# Designing a minibinder against ribosome-binding factor A

The target was ribosome-binding factor A from Erysipelotrichales.

Target sequence: MVLKKEKMNNIIQRELSTILQTEVKDPSIGFCTITGVDTTADLSISKIYVSFLNKNTKKSMEALERSKGFIRSLLAKRLTIRKCPELHFVLDTSLEYGNKIDNIIEELNEKGES

Starting binder sequence: HPEDEEDEEKDRLLQTLLNILMFDIPLFEKERKKNPEEAEKLKKIVERIMKALEKYGKNRPYFRKEVKKYRKKLEKILQ

Backbone model:
């Protein structure tokens, strides 16, 4: 069963990735990738999990936070719904970036059995 | 919108990898001269993502076409 929030999560991840690629020009952010989105059931708040390849992740998070209002305003224009969720950027420190990618691939392997 | 939740979840994971690829290839291009050691790590991750999309998305023409497009983009960057 696909929850309404999961459809929103996919849309937000796609649109934010485009915004970070094309509209946000702060070099202090560095190598930033969105690794997941978790939106509350009432669609009011989206946690945006981010990972950085650069060493100074605290500086990069601070730069991302400075741009949060600009990013949300662009996201709101790209969404076709009346309410854009509040964005909460969360540093993904549970695994190294490469290991997170491997976990996604392993989940695909488990589901890819014919 | 079928009720096949397993196929839909697999498509979601494939789409997540593709979204990451869409972000990481331009990031590699942007940073490769400035941060070559870190950019090389990113390139290896990009290659793993493309291989997974080819393997697990092979029966889905959308993912097959998208990964081929991004392989071409990476090749152009490396020229």
């Amino acid at each position: 069963m696909v929850l309404k929030k999961e459809k929103m999560n996919n849309i937000i991840q796609r649109e934010l990735s485009t915004i970070l690629q094309t509209e946000v020009k702060d070099p202090s952010i560095g190598f930033c990738t969105i690794t997941g989105v978790d939106t509350t059931a009432d669609l009011s708040i989206s946690k945006i999990y981010v990972s950085f390849l650069n060493k100074n992740t605290k500086k990069s998070m601070e730069a991302l936070e400075r741009s949060k209002g600009f990013i949300r305003s662009l996201l709101a224009k790209r969404l076709t719904i009346r309410k854009c969720p509040e964005l909460h950027f969360v540093l993904d420190t549970s695994l190294e970036y490469g290991n997170k990618i491997d976990n996604i691939i392993e989940e695909l392997n488990e589901k890819g059995e014919s | 919108h079928p009720e096949d939740e397993e196929d839909e979840e697999k498509d979601r994971l494939l789409q997540t990898l593709l979204n990451i690829l869409m972000f990481d290839i331009p990031l590699f291009e942007k940073e490769r001269k400035k941060n070559p050691e870190e950019a090389e790590k990113l390139k290896k991750i990009v290659e793993r993502i493309m291989k997974a999309l080819e393997k697990y998305g092979k029966n889905r023409p959308y993912f097959r076409k998208e990964v081929k497009k991004y392989r071409k983009k990476l090749e152009k960057i490396l020229q």

Every structure and effect described here came from a computer prediction of the interface, and none was measured.

1. Mutating arginine 12 to glycine and lysine 73 to arginine was predicted to boost binding over the starting design, which the model could not place reliably. The variant docked, with Gly12 in binder helix 1 grazing target Asn10 and Arg73 in helix 3 making no lasting contact. Losing the long arginine may have let helix 1 approach, though neither mutation was tested alone. This variant became the incumbent, the best design so far.

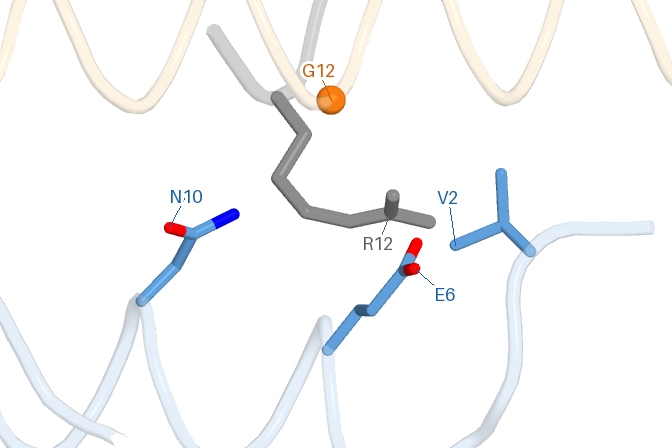
Arginine 12 to glycine near target Val2, Glu6 and Asn10, with the old side chain gray, the new one orange and target residues blue. Only one of the repeated predictions is pictured each time, with dashes for its possible hydrogen bonds; the discussion ignores those that don't recur across predictions.

2. Leucine 17 to isoleucine, phenylalanine 23 to valine and tyrosine 56 to lysine together had a negative predicted effect. Binder Leu17 had rested on target Ile104, and Phe23 on Ser17, Gln21, Cys32 and Thr33. Tyr56, in helix 2, had covered target Leu108 and hydrogen-bonded to Asn109. The variant no longer docked convincingly, perhaps because two aromatic rings went at once, and it was dropped.

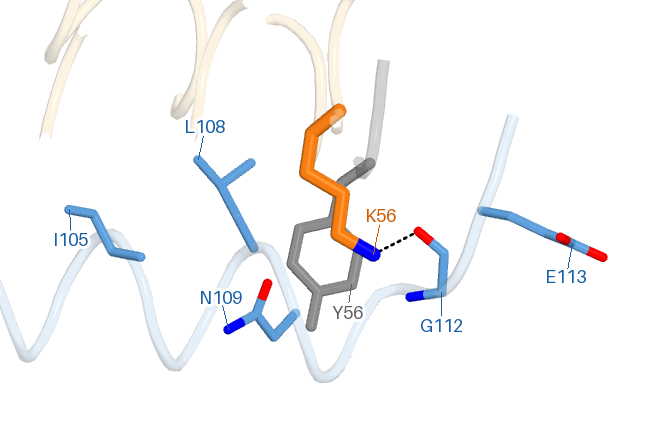
Tyrosine 56 to lysine beside target Leu108, Asn109 and Glu113.

3. With leucine 13 to tyrosine, leucine 17 to methionine and phenylalanine 23 to leucine, predicted binding was essentially unchanged. Binder Tyr13 kept target Ile104, Glu107 and Leu108 but lost Lys111, while Met17 added Leu108. Leu23 lay against target Thr33 and Tyr97. These positions seemed to tolerate other large, mostly nonpolar side chains, but the incumbent stayed.

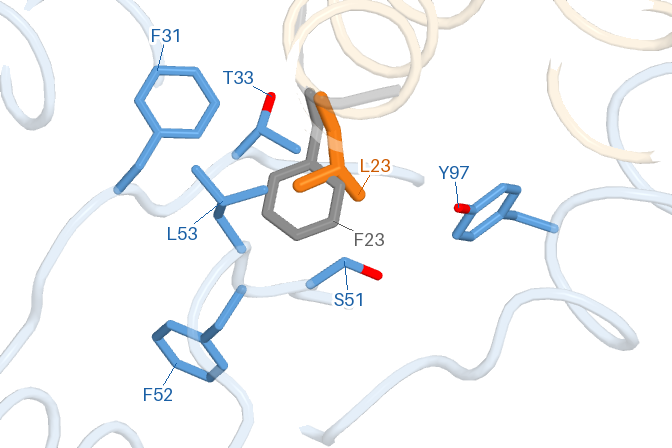
Phenylalanine 23 to leucine near target Thr33 and Tyr97, with the old binder overlaid on the new pose.

4. Glutamate 8 to methionine with leucine 14 to arginine was predicted to diminish binding sharply. No reliable docking remained. Binder Glu8 had held no stable contact, whereas Leu14 had leaned on target Leu108, so a charge against that hydrophobic residue was the likelier cause. The variant was discarded.

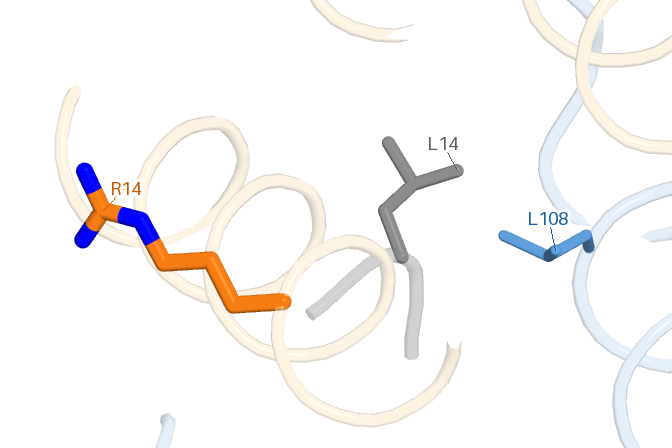
Leucine 14 to arginine beside target Leu108, with the variant overlaid on the earlier pose.

5. The predicted effect of glutamate 5 to leucine, glutamate 8 to leucine and arginine 48 to lysine was positive. Neither glutamate had engaged the target, but in a shifted pose binder Leu5 met target Val2 and Glu6, and Leu8 met Leu3, Glu6 and Lys7, with a backbone hydrogen bond to Asn10. Binder Lys48 kept the salt bridge to target Asp102 and traded a hydrogen bond to Gly98 for contact with Ile105. Removing negative charge near the target's Glu6 plausibly helped. All three mutations were carried forward.

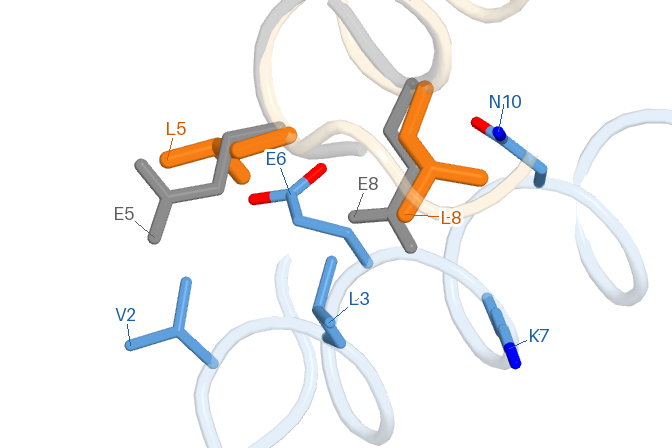
Glutamates 5 and 8 to leucine near target Val2, Leu3 and Glu6, with the old binder overlaid on the new pose.

6. Leucine 27 to valine, tyrosine 62 to arginine and tyrosine 70 to leucine were predicted to diminish binding. Binder position 27 moved from brushing target Leu53 to contacting Phe31, while positions 62 and 70 in helix 3 lost target Arg14 and Gln21, respectively. Arg62 may have been repelled by the target's arginine. The pose shifted, loosening the contacts of binder Leu5 and Leu8, and the incumbent stood.

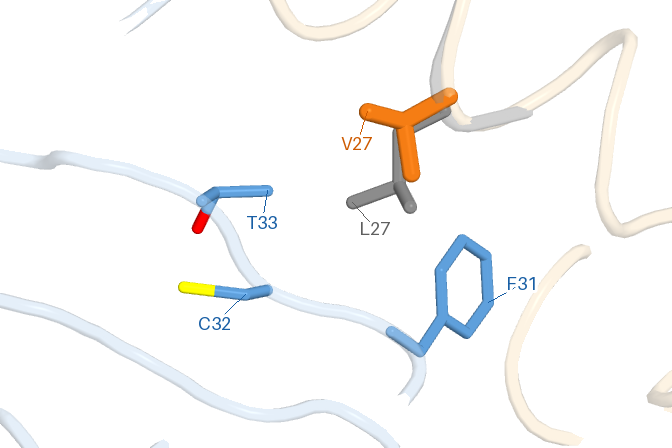
Leucine 27 to valine near target Phe31, with the old binder overlaid on the new pose.

7. For leucine 5 to phenylalanine, phenylalanine 23 to methionine and asparagine 59 to threonine, the predicted effect was negative. Binder Phe5 only skimmed target Glu6, and Met23 left target Phe52 and Leu53 for Ser17 and Ile34. Loop position 59 lost a faint contact with target Ser114. Giving up hydrophobic contacts at both ends of helix 1 probably mattered, and the mutations were not kept.

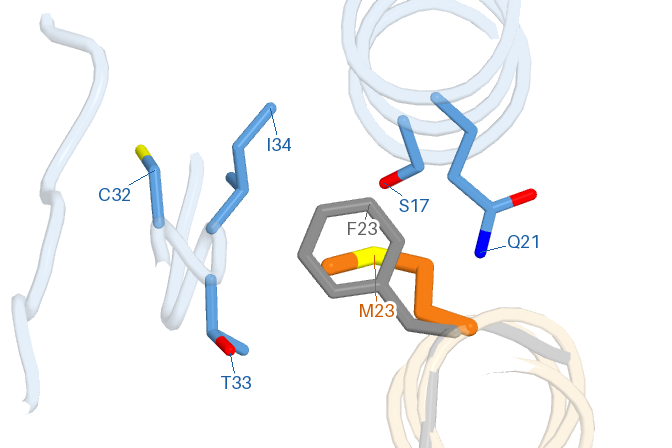
Phenylalanine 23 to methionine near target Ser17, Thr33 and Ile34, with the old binder overlaid on the new pose.

8. Glutamate 6 to tyrosine, lysine 10 to phenylalanine and tyrosine 56 to valine had a strongly negative predicted effect. Binder Glu6 had lain against target Lys111, Lys10 had hydrogen-bonded to the Gly112 backbone, and Tyr56 to Asn109. Phenylalanine and valine side chains cannot make such bonds, which may explain why the model found no convincing placement. The incumbent remained.

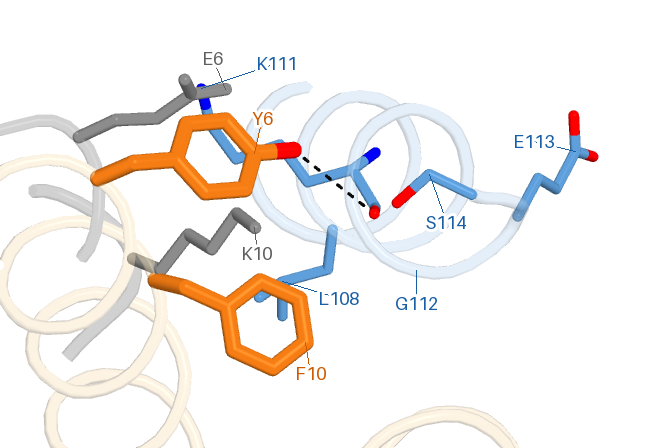
Lysine 10 to phenylalanine and glutamate 6 to tyrosine near target Leu108, Lys111 and Gly112.

9. Aspartate 4 to glutamate with tyrosine 56 to histidine was predicted to boost binding. Binder Asp4 had just brushed target Leu3, whereas the longer Glu4 settled against it and formed a salt bridge with Lys7. Binder His56 lost target Glu113 but kept Leu108 and the hydrogen bond to Asn109, suggesting that a smaller polar ring sufficed. This variant became the incumbent.

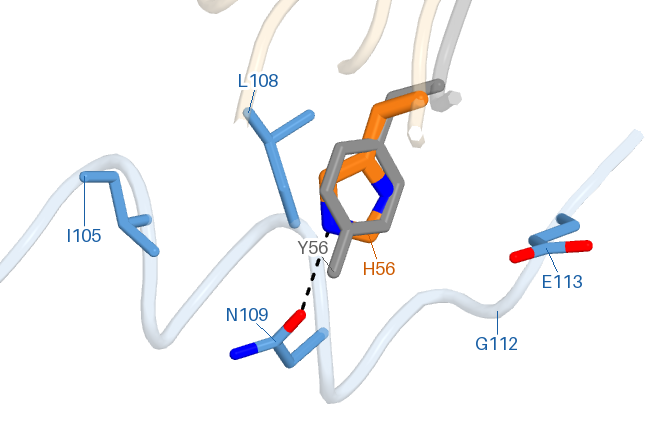
Tyrosine 56 to histidine beside target Leu108, Asn109 and Glu113.

10. Lysine 10 to arginine, phenylalanine 23 to leucine and leucine 27 to aspartate were predicted to diminish binding greatly. Binder Arg10 lacked the hydrogen bond to target Gly112, Leu23 no longer reached target Leu53, and Asp27 set a charge against that same leucine. Since Leu23 had been tolerated in variant 3, the other two mutations were the stronger suspects. None was retained.

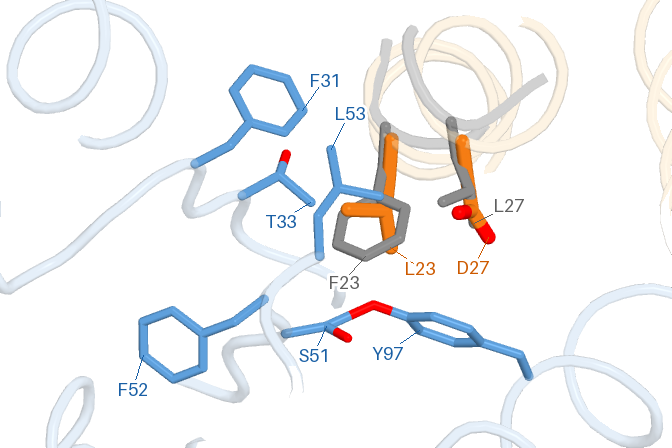
Phenylalanine 23 to leucine and leucine 27 to aspartate near target Phe31, Thr33 and Leu53.

11. A negative predicted effect followed glutamate 4 to threonine and leucine 13 to glutamine. Binder Thr4 lost the salt bridge to target Lys7. Gln13 stayed against target Ile104 and Leu108 and gained hydrogen bonds to Glu107 and Lys111. Exposed hydrogen bonds compete with water, so these may not have repaid the loss of the leucine and the salt bridge. The incumbent held.

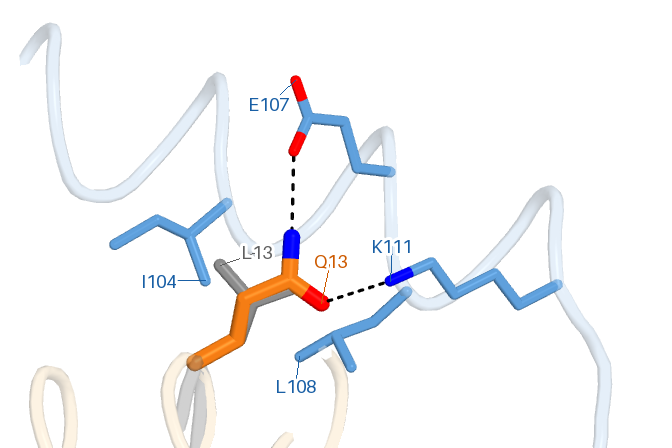
Leucine 13 to glutamine among target Ile104, Glu107, Leu108 and Lys111.

12. Aspartate 11 to glutamate, proline 26 to valine and valine 46 to isoleucine were predicted to boost binding greatly. Binder Val26 sat against target Phe31, which the proline had only grazed. Position 11 still just skimmed target Asn10, and position 46 stayed off the interface. Elsewhere, binder Met22 gained target Phe31, and Ile20 and Phe23 gained Leu95. Removing a helix-disrupting proline may have seated this hydrophobic stretch better, though that mutation was not isolated. All three were adopted.

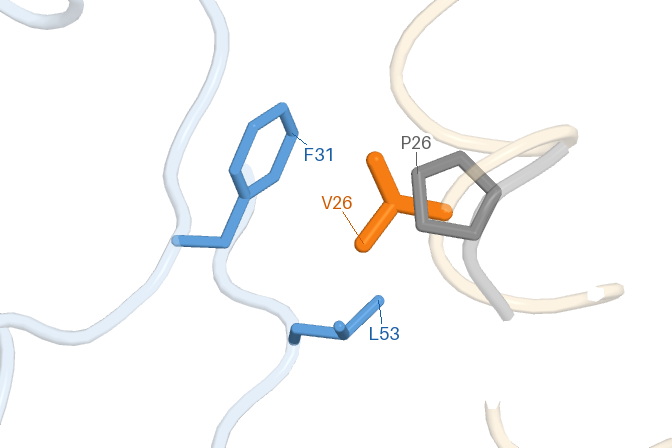
Proline 26 to valine near target Phe31 and Leu53.

13. The predicted effect of threonine 16 to serine with lysine 34 to glycine was strongly negative. Binder Ser16 kept the hydrogen bond to target Gln13 and added one to the Thr35 backbone, but lost threonine's nonpolar contact with Thr35 and Ile104. Position 34 was off the interface throughout, although glycine could have weakened helix 1. The variant was set aside.

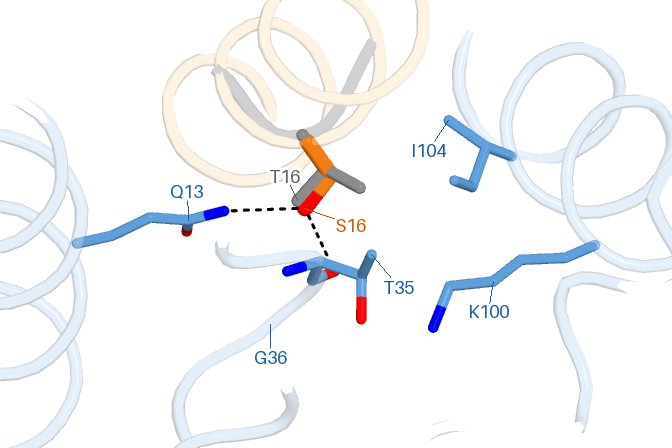
Threonine 16 to serine near target Gln13, Thr35 and Ile104.

14. Asparagine 19 to histidine and lysine 41 to arginine were together predicted to diminish binding severely. Binder Asn19 had hydrogen-bonded to target Ser17, Thr33 and Ile34, whereas His19 bonded only to Gln21. Arg41 found target Ser94, but the pose shifted and binder Leu5 lost its contacts. The bulkier ring probably could not fit the amide's polar network. The incumbent was kept.

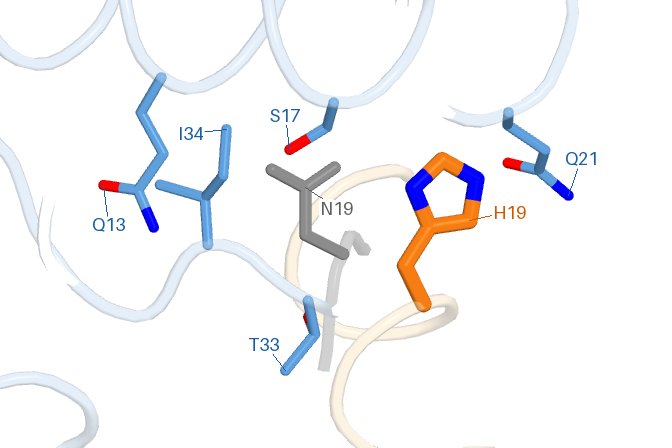
Asparagine 19 to histidine near target Ser17, Gln21, Thr33 and Ile34.

15. Leucine 5 to isoleucine with threonine 16 to leucine had a large negative predicted effect. Binder Ile5 exchanged target Glu6 for Leu3. Leu16 still touched target Thr35 and Ile104 but could not hydrogen-bond to Gln13, and binder Asn19 lost its bond to target Ser17. Taken with variant 13, this suggested that position 16 needed both threonine's hydroxyl and its methyl. Neither mutation was kept.

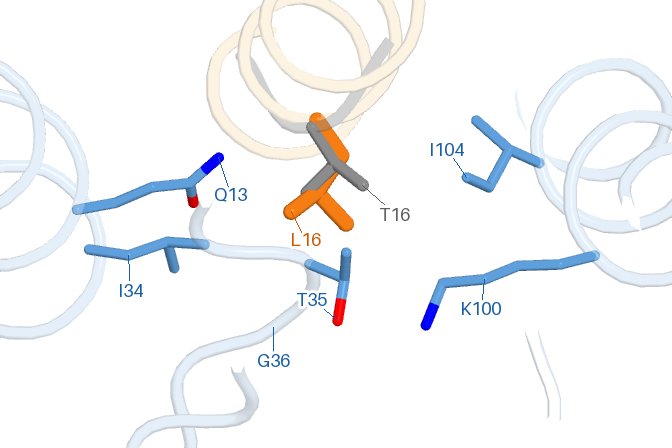
Threonine 16 to leucine near target Gln13, Thr35 and Ile104.

16. Leucine 8 to alanine, leucine 42 to alanine and isoleucine 45 to asparagine were predicted to boost binding. Binder Ala8 gave up target Leu3 and Lys7 but kept Glu6 and the backbone bond to Asn10. Asn45 met target Ile101 more fully than isoleucine had, and position 42 remained out of contact. Binder Glu11 and Gln15 drew closer to target Asn10 and Arg14, perhaps because alanine left room. This variant replaced the incumbent.

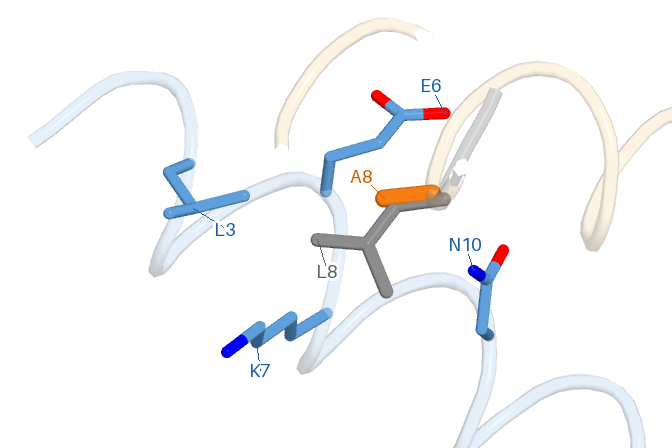
Leucine 8 to alanine near target Leu3, Glu6, Lys7 and Asn10.

17. With glutamate 6 to alanine, leucine 14 to tryptophan and lysine 55 to glycine, the predicted effect was strongly negative. Binder Ala6 lost target Lys111, and Gly55 lost the hydrogen bond to Asn109. Trp14 still touched target Leu108, but binder His56 lost its close fit against Leu108 and Asn109, possibly through crowding or a loosened helix 2. The variant was dropped.

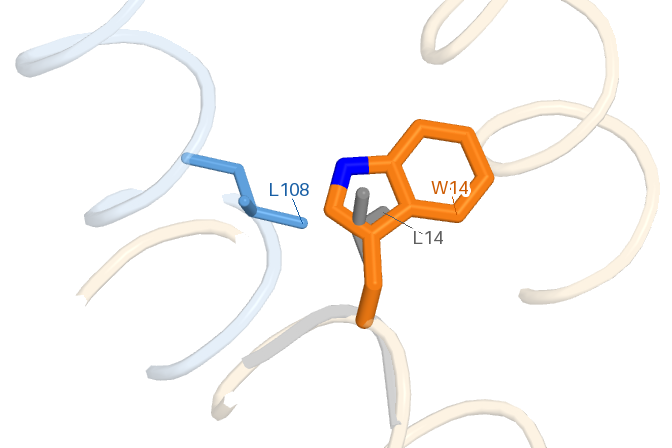
Leucine 14 to tryptophan beside target Leu108.

Variant 16 was the best overall, with a confidently modelled interface and far stronger predicted binding than the start. It combined the mutations of variants 1, 5, 9, 12 and 16.

Final binder sequence: HPEELEDAEKEGLLQTLLNILMFDIVLFEKERKKNPEEAEKAKKNIEKIMKALEKHGKNRPYFRKEVKKYRKRLEKILQ

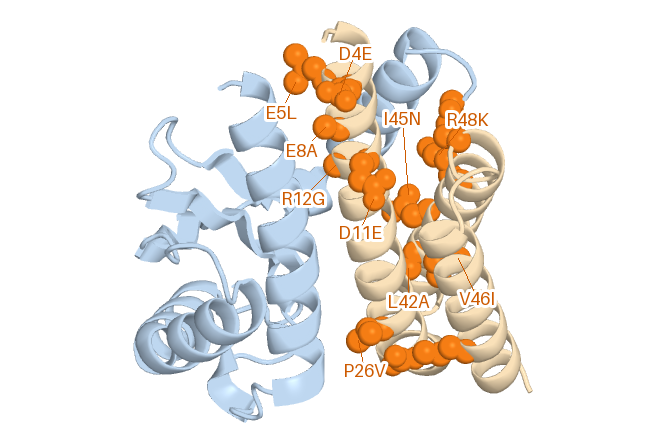
The final complex, with the target pale blue, the binder pale orange and side chains that differ from the start as orange spheres.

Because mutations came in groups, single-position preferences remained inferences. The predictions favored hydrophobic side chains at binder positions 13, 14 and 17, against target Ile104 and Leu108, and at 20, 22, 23, 26 and 27, against target Phe31, Leu53 and Leu95. Between these patches they favored binder Thr16 and Asn19, hydrogen-bonded to target Gln13, Ser17 and the strand at Thr33 and Ile34.

Near the target's C-terminus, they favored binder Glu6, Lys10, Lys48 and Lys55, with a hydrogen-bonding ring at 56. Near its N-terminus, they favored binder Glu4, Leu5 and small residues at 8 and 12. They argued against charges facing target Leu53 or Leu108, proline at binder position 26, glycine at 34 or 55, and resizing Thr16 or Asn19.